Shaping a nanobody against an MmcQ/YjbR family protein

The starting design is a nanobody that wraps around a loop tryptophan of its target, an MmcQ/YjbR family DNA-binding protein from Leeia. All structures and effects on binding here are a model's predictions, plausible but not measured.

Target: MNIHRLLAHCRTLPGVQEDVKWGNAHCCMVAEKLFAIIRLDERGQPQAAMSIKVDSHRFLELSDLPGIQPAPYLARNHWLLLEADCVLPDEEVEALISRSWHLIASRLPKRQRETLGLA

Starting nanobody: QVQLQESGGGLVQAGGSLKLSCTASGLTDSIARLGWFRQIARKKREFVASISWRGGSTNYLDSVKGRFIISRDDAKNTLYLQMNSLKPEDTAVYYCAAKSLLGTPDDELMKDYWGQGTQVTVSS

Predicted starting complex, target first:
């Protein structure tokens, strides 16, 4: 899992905003709503640990894969924690990041969705 | 109901030290992190230091790292900020805060709790 590559992918998504919250969480957002969270170590450097939202119907199947688990405190909203030993290749994780962005952005008001290139 | 109360602020000369305290009541199992923030006049409230509810993992604003130390005393339900080598630019209102992580920011259960603030003034 290449966390810098995955973070670079987040930055390619429409309307992405980034913030570090509480010193320990690098947050990727669209319209101020989270779609990816990267854990930071005590030195403020990215760890190979990323939380994302997934489709509700894929939550159980993905959470059973090695290196993937329900995100602590966020599992009720179908968030998964992907860790360094995640078996998915980075290309598939990038697709999941894009899907997380889409799940979050699709709940925005129509005008904001159109600005982001959504129907 | 979560209540946070700061104390220990005051006037100090540059190079001096202060220790802030925050007494907490009503904390729930959903609290993930405790922290200190500050508001310098005419600026947004900024992060200073945080400590995880479990495990004691800490993070600091770069400009205070090595000078400020966050700690907890669970027996007293108290959060501390030891501030050493104080500079005039550390002058601010300091707030104690608690972060609840019951959901995502798109979930109404996500909530931060704040104290009323304590003034720290560092004279040159």
């Amino acid at each position: 899992m290449n966390i810098h590559r995955l973070l670079a992918h987040c930055r390619t998504l429409p309307g992405v905003q980034e913030d570090v919250k509480w010193g320990n969480a690098h947050c990727c957002m669209v319209a101020e709503k989270l779609f990816a969270i990267i854990r930071l170590d005590e030195r403020g450097q990215p760890q190979a640990a990323m939380s994302i939202k997934v489709d509700s119907h894929r939550f159980l199947e993905l959470s059973d894969l090695p290196g993937i688990q329900p995100a602590p405190y966020l599992a009720r909203n179908h968030w998964l924690l992907l860790e360094a030993d995640c078996v998915l290749p980075d290309e598939e994780v990038e697709a999941l990041i894009s899907r997380s962005w889409h799940l979050i952005a699709s709940r925005l008001p129509k005008r904001q969705r159109e600005t982001l290139g959504l129907a | 109901q979560v209540q946070l109360q700061e104390s220990g602020g005051g006037l100090v000369q540059a190079g001096g030290s202060l220790k802030l305290s925050c007494t907490a009541s009503g904390l729930t199992d959903s609290i993930a992190r405790l922290g200190w923030f500050r508001q310098i006049a005419r600026k947004k409230r900024e992060f200073v230091a945080s400590i995880s509810w479990r495990g004691g993992s800490t993070n600091y604003l770069d400009s205070v790292k090595g000078r400020f130390i966050i700690s907890r005393d669970d027996a007293k339900n108290t959060l501390y900020l030891q501030m050493n080598s104080l500079k005039p630019e550390d002058t601010a209102v300091y707030y104690c805060a608690a972060k609840s992580l019951l959901g995502t920011p798109d979930d109404e259960l996500m909530k931060d709790y704040w104290g009323q603030g304590t003034q720290v003034t560092v004279s040159s």

Numbering runs sequentially along each chain, not by an antibody scheme. The nanobody's Arg33, Phe37, Phe47, Ser50, Ala97 and Lys99 surround target Trp22. In CDR2, Asn59 hydrogen-bonds to the backbone of target Gly23 and Asp41, and the Thr58 backbone bonds to target Glu42. CDR3 rests against target Leu34, Tyr73 and Asn77. Each design is made from the best so far, called the template.

The first design combines Arg54Tyr and Leu101Thr. Arg54 grazes target Tyr73, while Leu101 packs against it. The result is a large predicted loss, with no reliable pose. Threonine may cover the aromatic ring less well than leucine, though either mutation could be responsible.

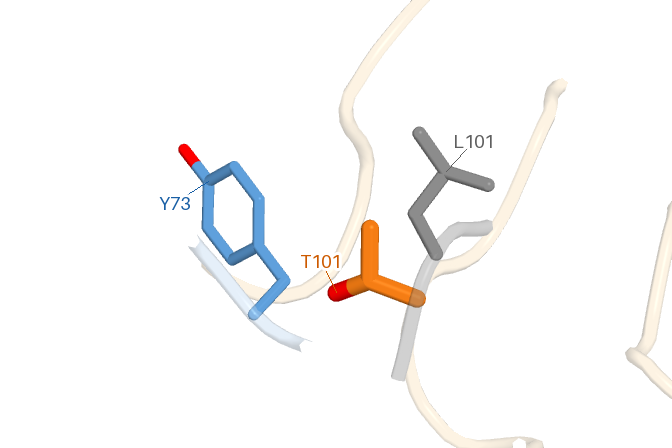
Leu101Thr beside target Tyr73, with the old side chain gray, the new one orange and the target blue. In every panel, a dashed line is a polar contact in that particular model; a bond that most other predictions lack is treated as absent in the text.

Gly103Trp and Asp107Tyr alter CDR3, where Gly103 skims target Tyr73, Leu74 and Asn77, and Asp107 has no steady partner. Predicted binding is weaker. Trp103 lies against target Leu74, Tyr107 brushes target Lys33, and Met110 reaches target Leu34. These added contacts do not explain the loss.

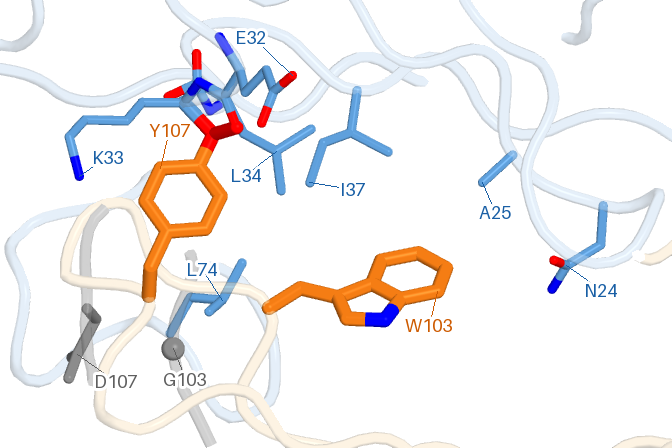
Gly103Trp and Asp107Tyr near target Lys33, Leu34 and Leu74, with the old binder laid onto the new pose.

Ser57Thr and Asn59Tyr change a serine that grazes target Glu42 and the asparagine that bridges two target loops. The pair is expected to hurt. Tyr59 packs broadly and bonds to the backbone of target Leu40, but the original hydrogen bonds of Asn59 and Thr58 disappear. The compact amide probably fits this backbone better.

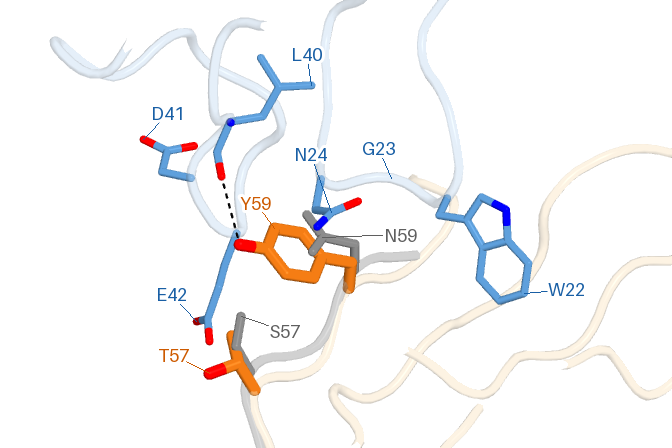
Ser57Thr and Asn59Tyr near target Gly23, Leu40, Asp41 and Glu42.

Arg54Phe and Thr104Leu replace polar residues lying by target Tyr73 and Asn77, respectively. Predicted binding is much weaker. The nanobody cannot be placed with confidence, so the cause remains unclear.

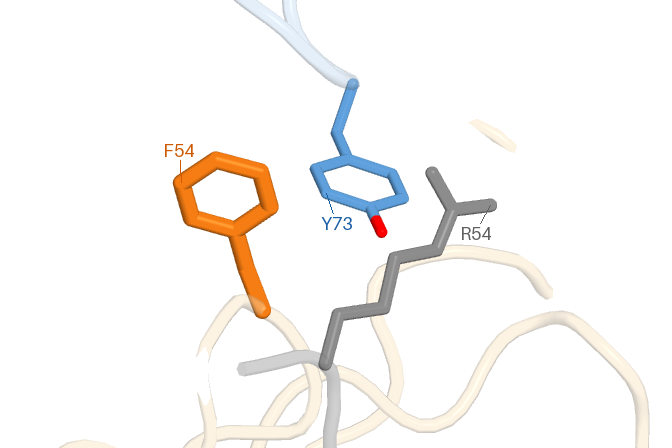
Arg54Phe beside target Tyr73, with the variant laid onto the template's pose.

Asn59Trp replaces the bridging asparagine, and Asp112Arg reverses a charge at the edge of target Trp22. Together they are predicted to impair binding severely. No dependable pose emerges; an indole may be too bulky for the space the amide occupies.

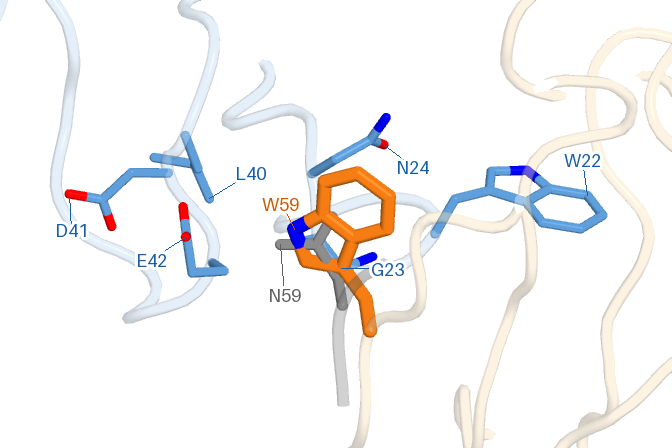
Asn59Trp among target Gly23, Asn24, Asp41 and Glu42.

Arg33Leu and Ala97Phe change residues lining the pocket for target Trp22, with Arg33 also touching target Asn24. The predicted loss is large, and the pose is uncertain. Phenylalanine plausibly takes up room that the tryptophan needs, although removing the arginine may also matter.

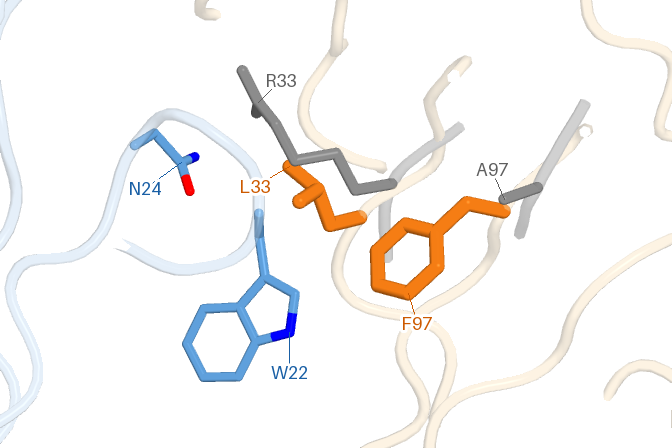
Arg33Leu and Ala97Phe around target Trp22 and Asn24.

Thr104Ile and Pro105Asp replace residues resting on target Asn77 and Leu34, respectively. This design brings a predicted gain and becomes the template. Both new side chains merely brush target Asn77, but their neighbors engage: Asp106 meets target Lys53, Asp107 forms a salt bridge with target Lys33, and Leu109 packs against target Trp79. The benefit seems indirect, perhaps because CDR3 settles differently without its proline.

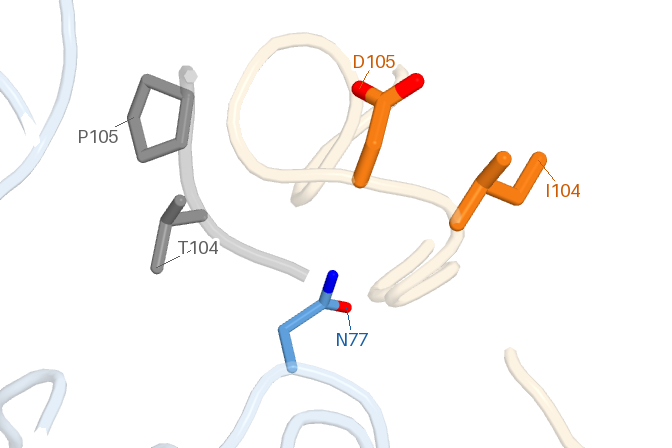
Thr104Ile and Pro105Asp near target Asn77, with the old binder laid onto the new pose.

The next design joins Asn59Tyr, at the backbone bridge, with Leu34Asn and Ile104Leu. The nanobody's Leu34 and Ile104 lightly touch target Trp22 and Asn77, respectively. Predicted binding is far weaker. The pose shifts, Thr58 loses its hydrogen bond, and Asp106 parts from target Lys53. Tyrosine again gives up the asparagine's bonds, and a polar residue at nanobody position 34 may disturb the fold.

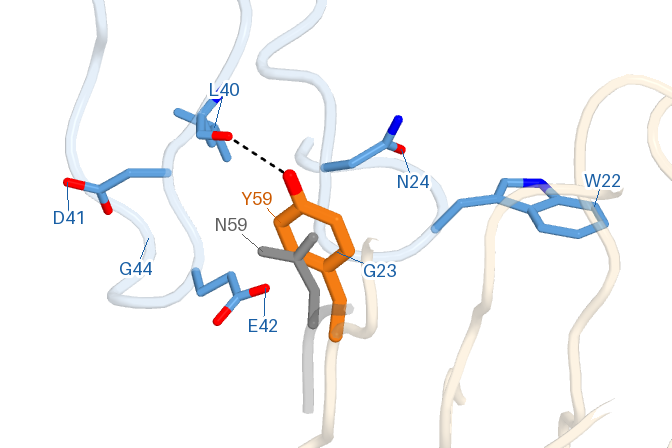
Asn59Tyr with target Gly23, Asn24, Leu40 and Glu42.

Ser50Met and Asp107Gln change the serine bonded to the backbone of target Trp22 and the aspartate paired with target Lys33. They are expected to hurt badly, and no trustworthy pose is found. Methionine lacks the hydroxyl and glutamine lacks the charge, so both polar anchors are probably lost.

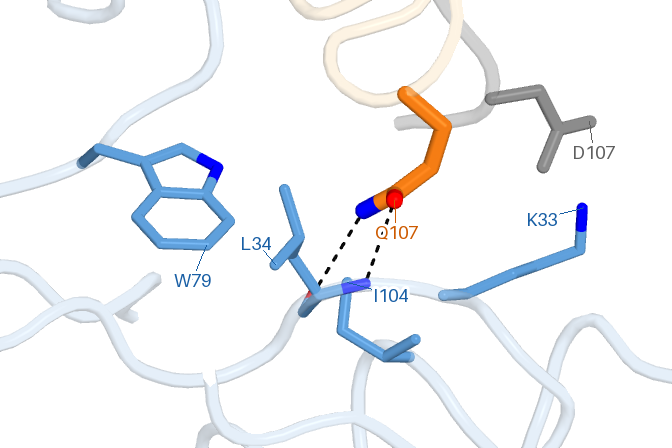
Asp107Gln near target Lys33, Leu34 and Trp79.

Ala32Thr, Lys99Leu and Asp112Ser come together. In the template, Ala32 contacts target Tyr73, while Lys99 and Asp112 flank target Trp22. Predicted binding is stronger, and all three are carried forward. Thr32 and Leu99 keep the same partners, Ser112 retains only a light touch, and Ser57 settles against target Glu42. Uncharged surroundings may suit the indole better, but no mutation can be credited alone.

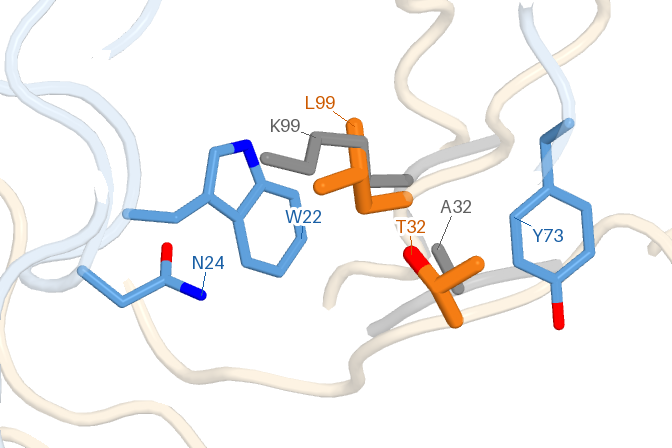
Lys99Leu and Ala32Thr with target Trp22, Asn24 and Tyr73.

Thr32Ile alters the contact with target Tyr73, and Leu109Asp changes a residue nestled among target Leu34, Leu74, Asn77 and Trp79. A large predicted loss follows. Ile32 keeps its contact, but Asp109 only grazes target Leu34, and Asp106 loses its bonds to target Lys53 and Trp79. This mostly hydrophobic patch probably cannot repay the cost of stripping water from a carboxylate.

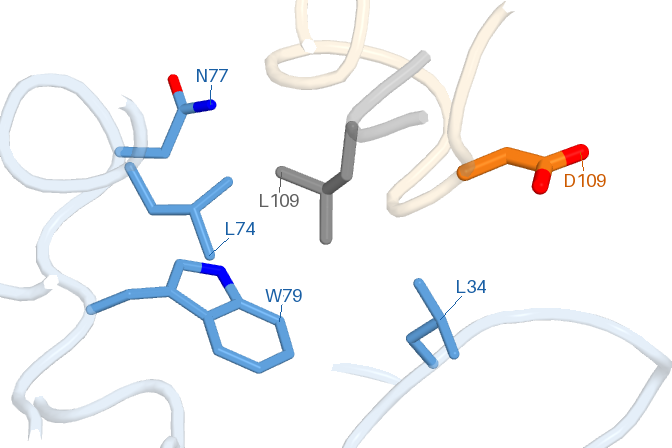
Leu109Asp facing target Leu34, Leu74, Asn77 and Trp79.

Arg33Ser and the reversion Leu99Lys alter the pocket around target Trp22, while Met110Ile changes a residue lying on target Leu34 and Ile37. They are predicted to impair binding greatly. Ser33 does not reach target Asn24, Ile110 trades target Ile37 for target Lys21, and Ser50 and Thr58 lose their hydrogen bonds. The disturbance appears to spread into CDR2.

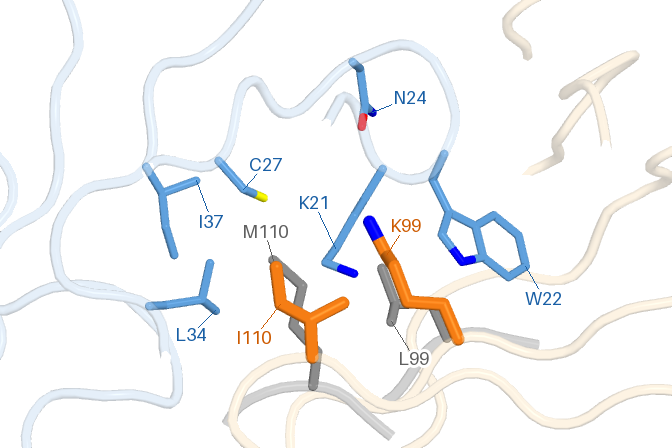
Met110Ile and Leu99Lys near target Lys21, Trp22, Leu34 and Ile37.

Ser57Pro and Asn59Met replace the serine against target Glu42 and the bridging asparagine. The outcome is a predicted loss. Pro57 has no steady contact, Met59 packs without hydrogen bonding, and the Thr58 bond disappears. Extra packing again seems a poor substitute for bonds to the target backbone.

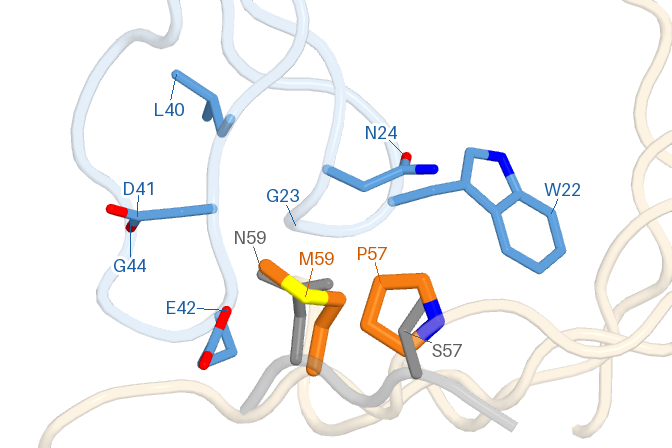
Ser57Pro and Asn59Met near target Gly23, Asn24, Asp41 and Glu42.

Leu109Trp enlarges the leucine in the hydrophobic patch, and Ser112Met lengthens a residue skimming target Trp22. The pair is expected to hurt considerably. Met112 now packs against that tryptophan, but Trp109 lies on target Lys21 and Leu34, leaving target Leu74, Asn77 and Trp79. The patch probably selects for size as well as hydrophobicity.

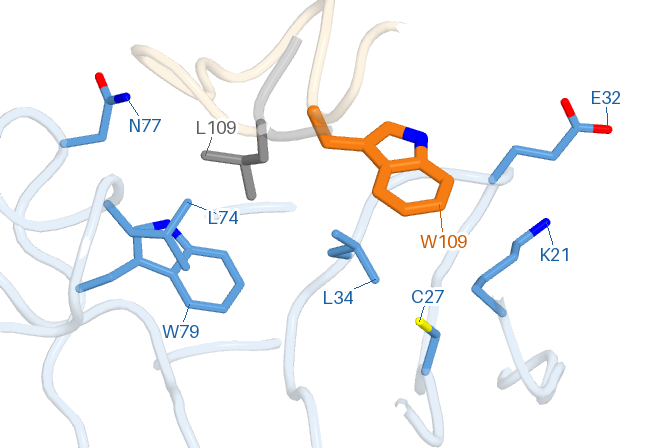
Leu109Trp with target Lys21, Leu34, Leu74 and Trp79.

Ser50Asp and Leu101Asn change the serine bonded to the backbone of target Trp22 and the leucine covering target Tyr73. Predicted binding falls sharply. Asp50 still hydrogen-bonds to the tryptophan, but Arg33 and Phe47 lose their hold on it. Asn101 makes only light contacts, and Asp62 approaches the like-charged target Glu42. A charge inside the pocket may unseat the tryptophan.

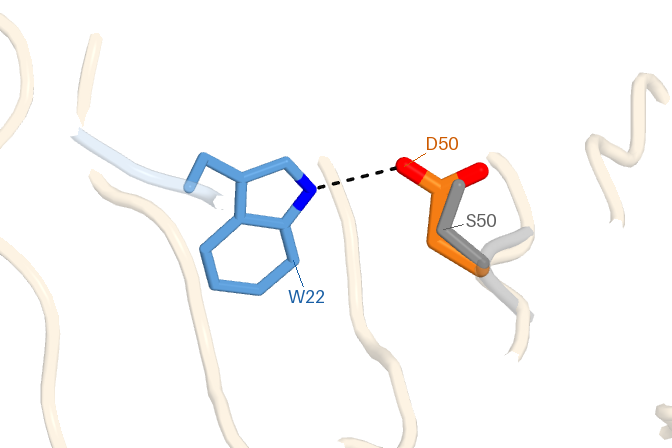
Ser50Asp beside target Trp22, with the old binder laid onto the new pose.

The best design carries Ala32Thr, Lys99Leu, Thr104Ile, Pro105Asp and Asp112Ser. Its interface is confidently modelled, and its predicted binding is much stronger than the starting design's.

Final nanobody: QVQLQESGGGLVQAGGSLKLSCTASGLTDSITRLGWFRQIARKKREFVASISWRGGSTNYLDSVKGRFIISRDDAKNTLYLQMNSLKPEDTAVYYCAALSLLGIDDDELMKSYWGQGTQVTVSS

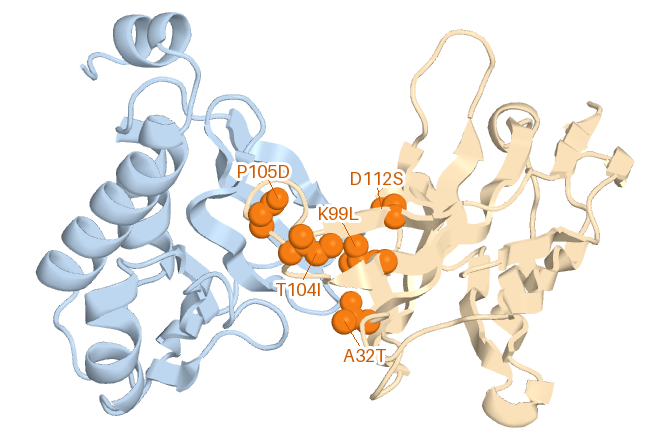
The final complex, with the target pale blue, the nanobody pale orange and the mutated side chains as orange spheres.

The predictions favor a snug pocket for target Trp22, built from aromatic Phe37 and Phe47, long Arg33, nonpolar Leu99, and small Ser50 and Ala97. Beside it, they favor the hydrogen bonds of the Asn59 amide and the Thr58 backbone. CDR3 does best with Asp106 and Asp107 facing target Lys53 and Lys33, Leu101 against target Tyr73, and medium-sized hydrophobic residues at 109 and 110 covering the patch around target Leu34.

Because the mutations come in groups, each preference is an inference. The predictions argue against crowding the tryptophan pocket or placing an acid inside it, exchanging Asn59 for a larger side chain, and putting a charge or a bulky ring at nanobody position 109.